The target is a peptidase inhibitor family I36 protein from Streptomyces: MRTRSVLTALGASVALTLGAASGAGADVGPAAPFEDCKRGYICVYTGLNGTGVMQKWLGDDPNWLDGDKQFHGRVRSICNHGTEDPNNLETVLFYFQTNYRSYYASAGKDWCGNTQSDGSSVKLRSHKWVKA

The starting antibody Fv, with heavy (HC) and light (LC) chains each numbered sequentially: VH: EVQLQESGPSLVKPSQTLSLTCSVTGDSILHGLWSWIRKFPGNKLEYMGYIIPGDETSYHPSLKSRISITRDTSKNQYYLQLNSVTTEDTATYYCASNPLDVWGAGTTVTVSS VL: DIVLTQSPATLSVTPGDSVSLSCRASQSVEDSLHWYQQKSHESPRLLIKYATIRASGIPSRFSGSGSGTDFTLSINSVETEDFGMYFCQQNYEDNSTFGGGTKLEIK

Computed backbone of the complex, before any changes:
Amino acid sequence: MRTRSVLTALGASVALTLGAASGAGADVGPAAPFEDCKRGYICVYTGLNGTGVMQKWLGDDPNWLDGDKQFHGRVRSICNHGTEDPNNLETVLFYFQTNYRSYYASAGKDWCGNTQSDGSSVKLRSHKWVKA
Amino acid sequence: EVQLQESGPSLVKPSQTLSLTCSVTGDSILHGLWSWIRKFPGNKLEYMGYIIPGDETSYHPSLKSRISITRDTSKNQYYLQLNSVTTEDTATYYCASNPLDVWGAGTTVTVSS
Amino acid sequence: DIVLTQSPATLSVTPGDSVSLSCRASQSVEDSLHWYQQKSHESPRLLIKYATIRASGIPSRFSGSGSGTDFTLSINSVETEDFGMYFCQQNYEDNSTFGGGTKLEIK
């Protein structure tokens, strides 16, 4: 269900959706899921429920493979902890390719969760902030 | 459970505009990717385009000059408008969510005089 | 446009047979290749996403393989309910395309 609108349809609190179901017996570490995704950021992770290697951005990134905020891995979880924006740019669109090509899904404000319900990963390479 | 339902005319005359509505229940269209696909006689499928958050759209290149996909989030509906139709636009039209795992039942549109 | 070529066009089999359906892309689509089943008078049903991942509720006799330009849908021990049309689709580009389909029919 990679291309399902799960990311946008759930809009759910991280703690309710993820800790009970996806992390059964496999939850690691003492921290709550996505604790390291600080306010203001969009964060992506190679692992489920905010684990593994993380990258984060305050703004848009048309190419995750260049610049100082690179991410070469596959994404298993995402957390949108963006703050209120004067232009209401609070939703993040994710794309399979660089330069905003081949749309995957969006994450609404305060949505944190796994990219696929079955725990599989997706290869994402750009993102931008938009109004919902 | 998410459900999609197409509605609109079953017969359209050449040179007119085909207008279809997809009504979505069980989920909000505010987020996500909302598509139109058509199936021609002979079982050929064509991806017509989509709309996503921010009201951004992407259209099949051959339709770009005459297609419009829009949404009304307050009604939880999205729309297809195809201008200047010809008999070649006769097809079964589907709305579908992204990924293409929830589809409407389809509505057959015939373009003829 | 990325052209997806499906072969064979028709595959006639007896229930219990195992079959493979081919989809070839005119250029690399990486793993952005999906498989659908469509039975008469029904809407398409997603079977396999991203080349290899079964969609929710799809029986384990369906499996997908391949990447880049060559993809295969395999059905192990075909059941009577499996007869119908099978389509591949790429969304590697925003201009998504479908293959021409393979008809799986009873021998």

Every structure and binding effect described here is a computational prediction, not a measurement. Residues not marked HC or LC belong to the target.

HC Gly54 and LC Asn91 hydrogen-bond through their backbones to Lys131 and Ser102 respectively, and HC Asn98 bonds to the Tyr104 backbone. True or false: combining HC Gly54Glu, HC Asn98His and LC Asn91Gly weakens binding.

Prediction: True, it becomes much weaker. The mutant has no reliable modelled pose, so the cause cannot be traced.

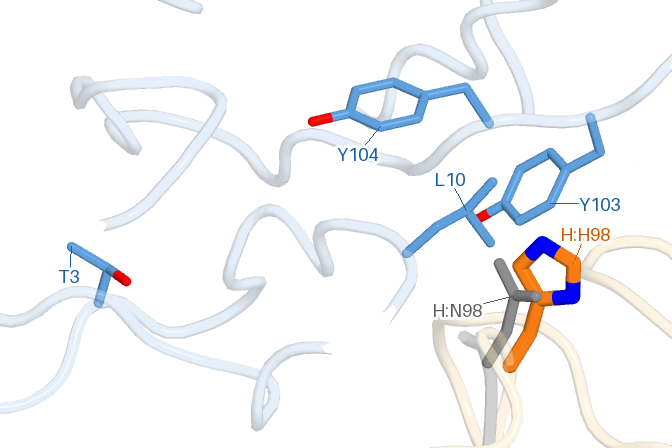
HC Asn98His near Tyr103 and Tyr104, with the old side chain gray, the new one orange and target residues blue. In every panel, a dashed line is a polar contact in that particular model; the text counts only contacts that most of the models share.

HC Leu30 rests against Ala132, HC Ile52 against Tyr103, and HC Pro53 against Leu93 and Ala132. Say what HC Leu30Arg, HC Ile52Leu and HC Pro53Tyr do to the interaction.

Prediction: They loosen it greatly, leaving no convincing pose. Three nonpolar contacts change together, and any could be responsible.

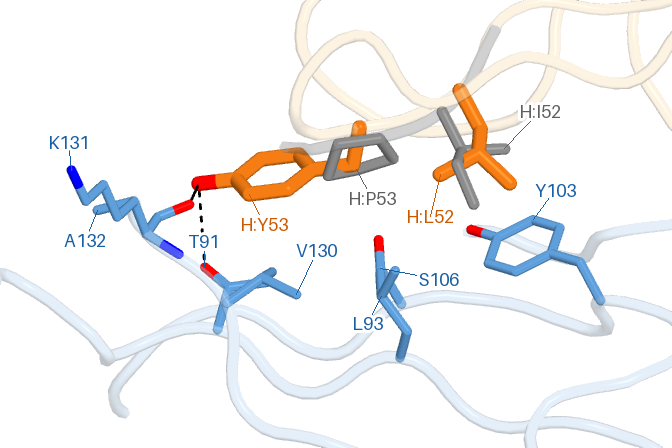
HC Pro53Tyr and HC Ile52Leu near Leu93, Tyr103 and Ala132.

Tighter or looser binding after just HC Gly54Glu and HC Asn98His, at the positions bonded to Lys131 and Tyr104?

Prediction: Far looser, again without a dependable pose. In this parent sequence, the pair is damaging even with LC Asn91 intact.

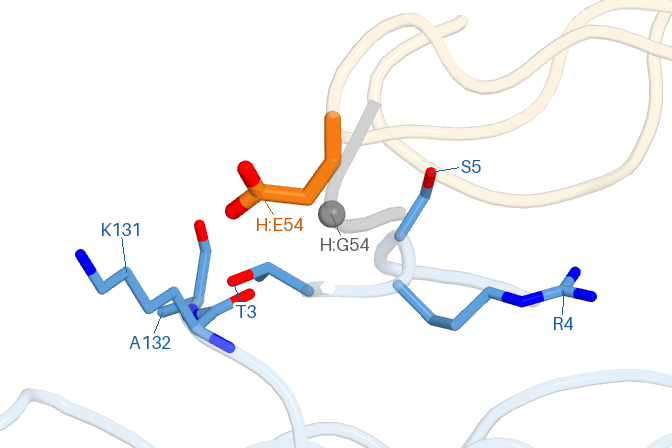
HC Gly54Glu near Lys131 and Ala132.

HC Pro99 contacts Thr3 and Arg4, LC Tyr50 contacts Arg2 and Phe96, and LC Glu93 grazes Gln97 and Ser102. Is binding lower or higher after HC Pro99Leu, LC Tyr50Leu and LC Glu93Asp?

Prediction: Neither; it is essentially the same, and the parent sequence stays. In a shifted pose, HC Leu99 meets Leu10, LC Leu50 keeps Phe96, and LC Asp93 remains peripheral. LC Asp94 loses its bond to Tyr103. The leucines may supply enough nonpolar contact to compensate.

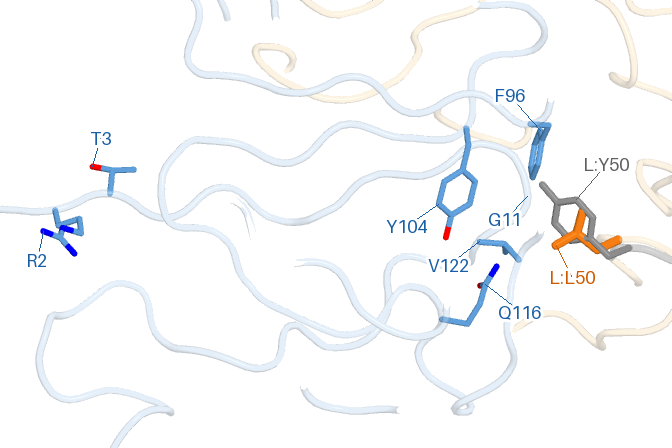
LC Tyr50Leu near Arg2 and Phe96.

HC Leu33 lies against Tyr103, HC Pro53 touches Leu93 and Ala132, and LC Asp31 forms a salt bridge with Arg74. Is the mutant with HC Leu33Thr, HC Pro53Leu and LC Asp31Glu predicted to bind more strongly?

Prediction: No, it appears to bind far more weakly, with no trustworthy pose. The smaller, polar threonine may cover Tyr103 poorly, though its effect is not isolated.

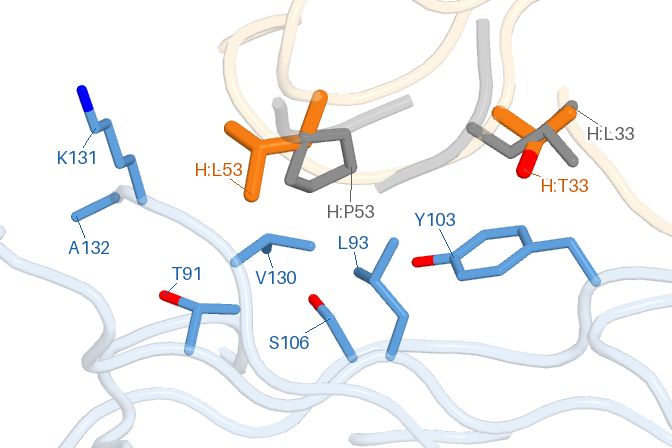
HC Pro53Leu and HC Leu33Thr near Leu93, Tyr103 and Ala132.

HC Ile52 and HC Pro53 cover Tyr103, Leu93 and Ala132, while LC Glu30 pairs with Lys123. True or false: HC Ile52Tyr, HC Pro53Gln and LC Glu30Ser together weaken binding.

Prediction: True, markedly, and no clear pose emerges. Serine cannot form the salt bridge, and the HC mutations may disturb the nonpolar fit.

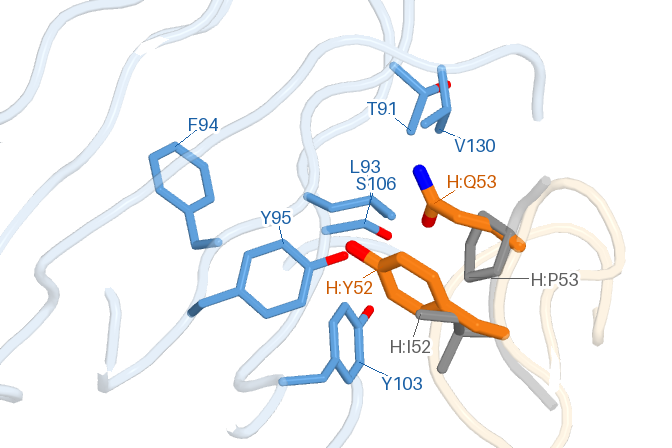
HC Pro53Gln and HC Ile52Tyr near Leu93 and Tyr103, with the mutant laid onto the parent's pose.

HC His31 brushes Thr91, Ser106, Gly108 and Ala132; HC Leu33 contacts Tyr103; and LC Tyr50 contacts Arg2 and Phe96. Say what HC His31Ser, HC Leu33Tyr and LC Tyr50Glu do to the interaction.

Prediction: They loosen it severely. Without a credible pose, crowding at Tyr103 and a charge beside Phe96 are only possible explanations.

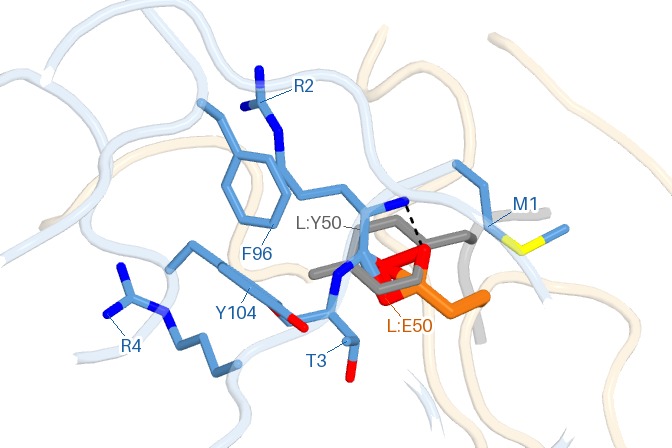
LC Tyr50Glu near Arg2 and Phe96.

LC Asn91 bonds to Ser102, and LC Asp94 to the backbones of Ser102 and Tyr103. Tighter or looser binding after LC Asn91Met and LC Asp94Trp?

Prediction: Much looser, with the pose unresolved. Larger, hydrophobic side chains probably suit this hydrogen-bonding loop poorly.

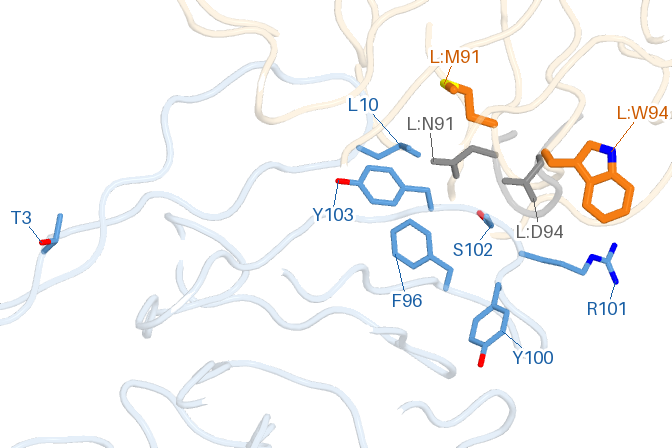
LC Asn91Met and LC Asp94Trp near Ser102 and Tyr103.

HC Leu100 skims Thr3, LC Tyr50 rests on Arg2 and Phe96, and LC Ile53 skims Asp118 and Ser120. Is binding lower or higher after HC Leu100Tyr, LC Tyr50Leu and LC Ile53Arg?

Prediction: Neither; it barely changes, and the starting design remains the parent sequence. The binder shifts, leaving HC Tyr100 and LC Leu50 with only glancing contacts. LC Arg53 bonds to Ser120 but approaches the like-charged Arg74, so gain and cost may cancel.

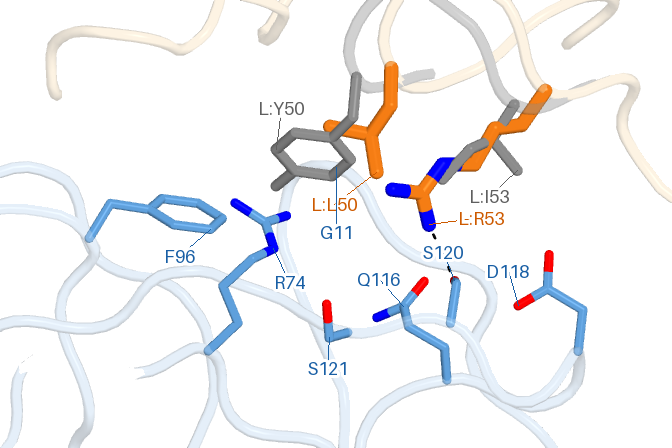
LC Ile53Arg and LC Tyr50Leu near Arg74, Phe96 and Ser120.

LC Glu30 pairs with Lys123, while LC Ser32 has no lasting target contact. Is the mutant with LC Glu30Asp and LC Ser32Val predicted to bind more strongly?

Prediction: Yes, it appears to bind far more strongly, and becomes the parent sequence. The shorter LC Asp30 keeps the salt bridge, and LC Val32 settles against Phe96. The pose shifts, costing LC Asp94 its bond to Tyr103. Covering an aromatic ring with a compact hydrophobic group plausibly helps, although neither mutation is tested alone.

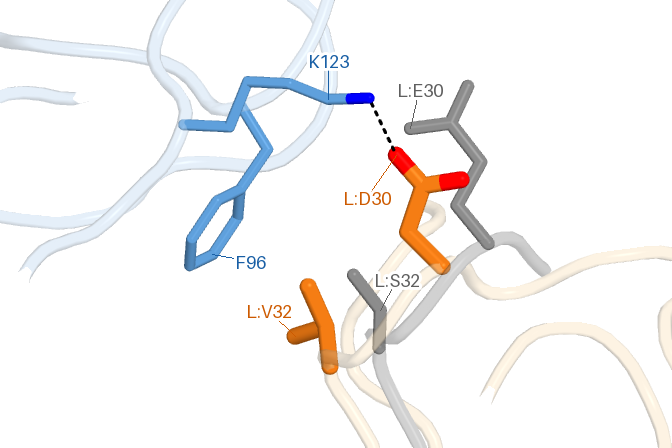
LC Glu30Asp and LC Ser32Val with Lys123 and Phe96.

In the new parent sequence, HC Pro53 contacts Leu93, HC Gly54 grazes Val130 and Lys131, and HC Asn98 has no stable contact. True or false: HC Pro53Tyr, HC Gly54Glu and HC Asn98His together weaken binding.

Prediction: False, it becomes stronger, and all three are carried forward. HC Tyr53 spreads across Thr91, Leu93, Ser106, Val130 and Ala132, hydrogen-bonding to Ser106. HC Glu54 lies against Val130 and bonds to the Lys131 backbone. HC His98 touches Ser5 and Tyr103 and bonds to the Tyr104 backbone. As the pose adjusts, LC Ile53 gains contact with Gln116 and Asp118.

All three mutations appeared earlier in much poorer mutants. Here they may fill space left by the shifted pose, or depend on one another.

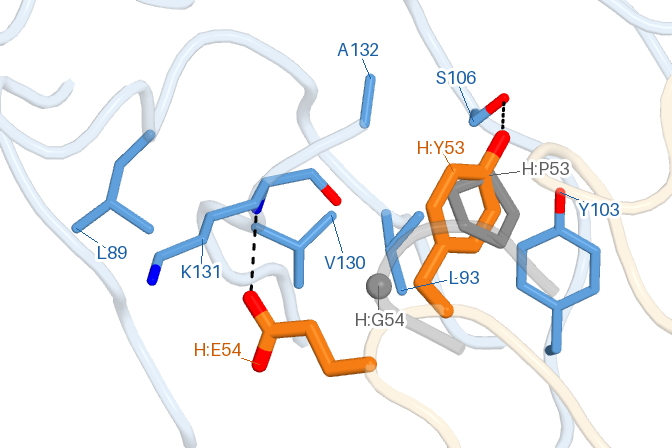
HC Pro53Tyr and HC Gly54Glu near Leu93, Ser106, Val130 and Lys131.

HC Leu33 contacts Tyr103, and LC Asp31 pairs with Arg74. LC Tyr92 rests on Phe96 and Gln97, with backbone bonds to Gln97 and Ser102. Say what HC Leu33Ile, LC Asp31Leu and LC Tyr92Trp do to the interaction.

Prediction: They loosen it. HC Ile33 and LC Trp92 preserve the old contacts, and the tryptophan also reaches Lys123, but LC Leu31 hardly meets Arg74. LC Asp30 switches from Lys123 to Arg74, leaving one salt bridge where there were two, a likely cost. HC Tyr53 also loses Ala132, and LC Tyr50 loses Phe96.

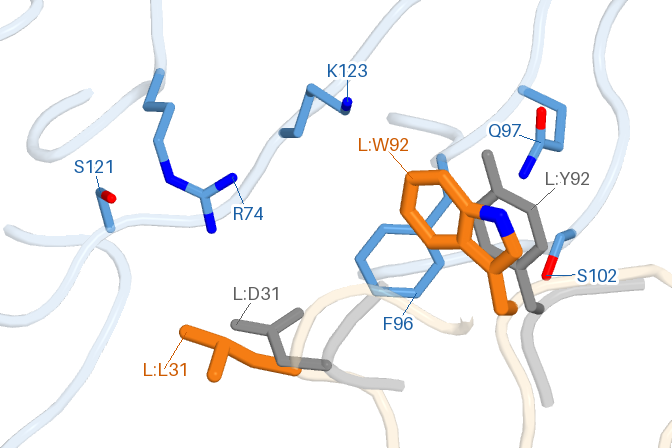
LC Tyr92Trp and LC Asp31Leu near Arg74, Phe96, Gln97 and Lys123.

HC His98 touches Ser5 and Tyr103 and bonds to Tyr104, while LC Glu93 only brushes Gln97 and Ser102. Tighter or looser binding after HC His98Tyr and LC Glu93Arg?

Prediction: Far looser. HC Tyr98 leans on Tyr104 without the hydrogen bond, and LC Arg93 stays marginal. HC Tyr53 trades Ser106 for backbone bonds to Lys131 and Ala132, and the salt bridge from HC Glu56 to Lys128 breaks. The larger ring may displace the heavy chain, though the charge reversal could contribute.

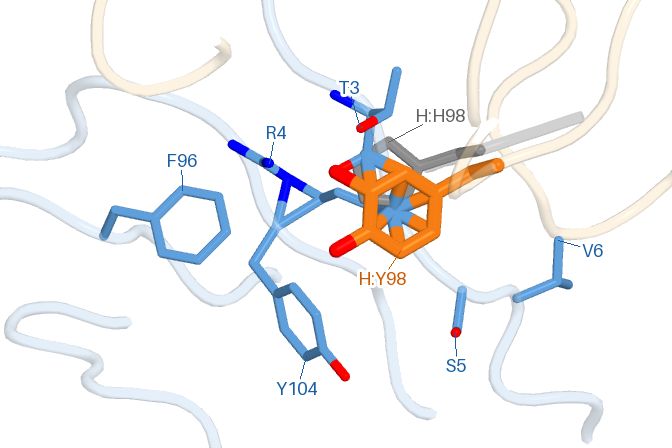
HC His98Tyr near Ser5 and Tyr104, with the parent laid onto the mutant's pose.

HC Gly32 lightly touches Arg2 and Tyr103, and HC Pro99 lightly touches Arg4. Is binding lower or higher after HC Gly32Asp and HC Pro99Ala?

Prediction: Much lower. Neither new residue holds a contact, and in the altered pose HC Glu54 loses Val130 and Lys131, while HC Glu56 loses Lys128. The original contacts seem too slight to explain this. Since an earlier mutant tolerates leucine at HC 99, a loop-shaping role for HC Gly32 is a reasonable guess.

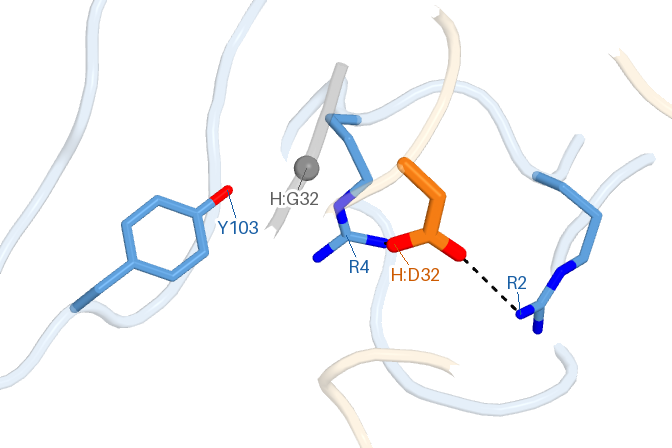
HC Gly32Asp near Arg2, Arg4 and Tyr103.

HC Glu54 engages Val130 and Lys131, and LC Asn91 bonds through its backbone to Ser102. Is the mutant with HC Glu54Gly and LC Asn91Ser predicted to bind more strongly?

Prediction: No, it appears to bind much more weakly. LC Ser91 keeps the bond, but HC Gly54 has no steady partner. The binder moves, breaking the contacts of HC Tyr53 with Ser106, HC Glu56 with Lys128, and HC His98 with Tyr103. New polar contacts, including LC Lys49 with Asp118, do not compensate. The glutamate may anchor this particular pose.

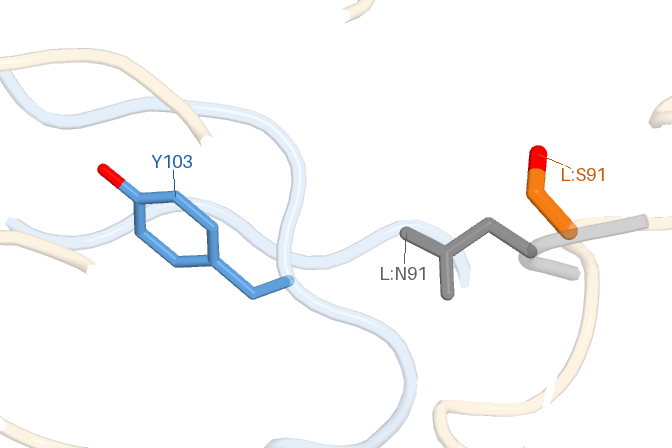
LC Asn91Ser near Tyr103.

HC Asp27 lies against Arg2, and LC Val32 against Phe96. True or false: HC Asp27Gly and LC Val32Thr together weaken binding.

Prediction: True, greatly, and no reliable pose remains. Threonine resembles valine in shape but brings a hydroxyl to Phe96, while glycine removes an acid beside Arg2. Either could matter.

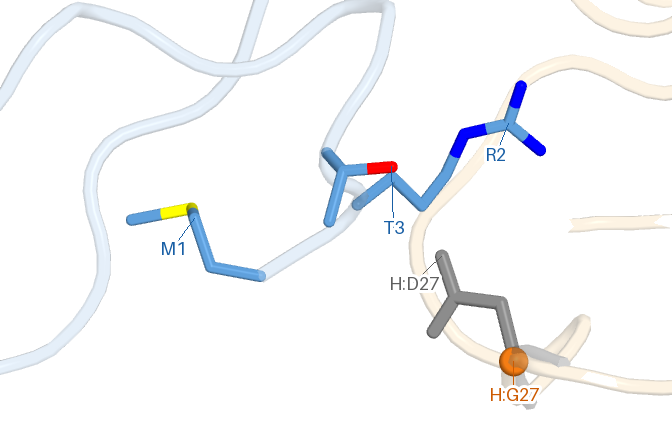
HC Asp27Gly near Arg2, with the mutant laid onto the parent's pose.

The best design carries HC Pro53Tyr, HC Gly54Glu, HC Asn98His, LC Glu30Asp and LC Ser32Val. It has a confidently modelled interface and is predicted to bind far better than the start.

Its sequence is: VH: EVQLQESGPSLVKPSQTLSLTCSVTGDSILHGLWSWIRKFPGNKLEYMGYIIYEDETSYHPSLKSRISITRDTSKNQYYLQLNSVTTEDTATYYCASHPLDVWGAGTTVTVSS VL: DIVLTQSPATLSVTPGDSVSLSCRASQSVDDVLHWYQQKSHESPRLLIKYATIRASGIPSRFSGSGSGTDFTLSINSVETEDFGMYFCQQNYEDNSTFGGGTKLEIK

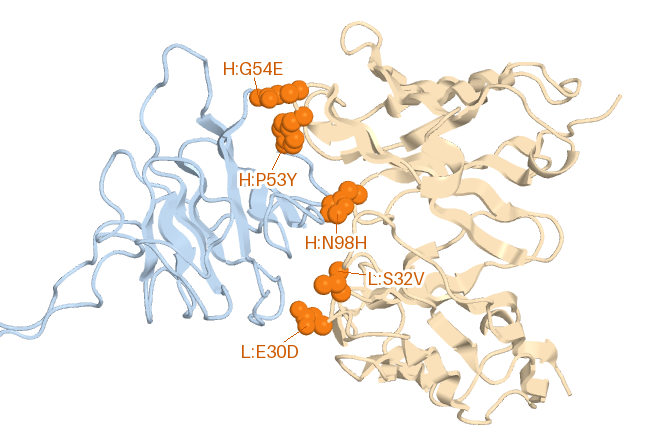
The whole final complex, with the target pale blue, the binder pale orange and side chains that differ from the start as orange spheres.

The predictions favor nonpolar cover for the target's aromatic rings: LC Val32, LC Tyr50 and LC Tyr92 around Phe96, and HC Leu33 and HC Ile52 on Tyr103. They favor acids at LC 30, LC 31 and HC 56, facing Lys123, Arg74 and Lys128. With the two light-chain mutations in place, they also favor side chains that both pack and hydrogen-bond: HC Tyr53 across Leu93 and Ser106, HC Glu54 at Val130 and Lys131, and HC His98 at Tyr103 and Tyr104.

They disfavor losing those salt bridges, placing polar groups against Phe96, adding hydrophobic bulk at LC 91 and LC 94 beside Ser102, and enlarging HC Gly32 or HC His98. These preferences come from combined mutations, so each is an inference that may hold only in a similar parent sequence.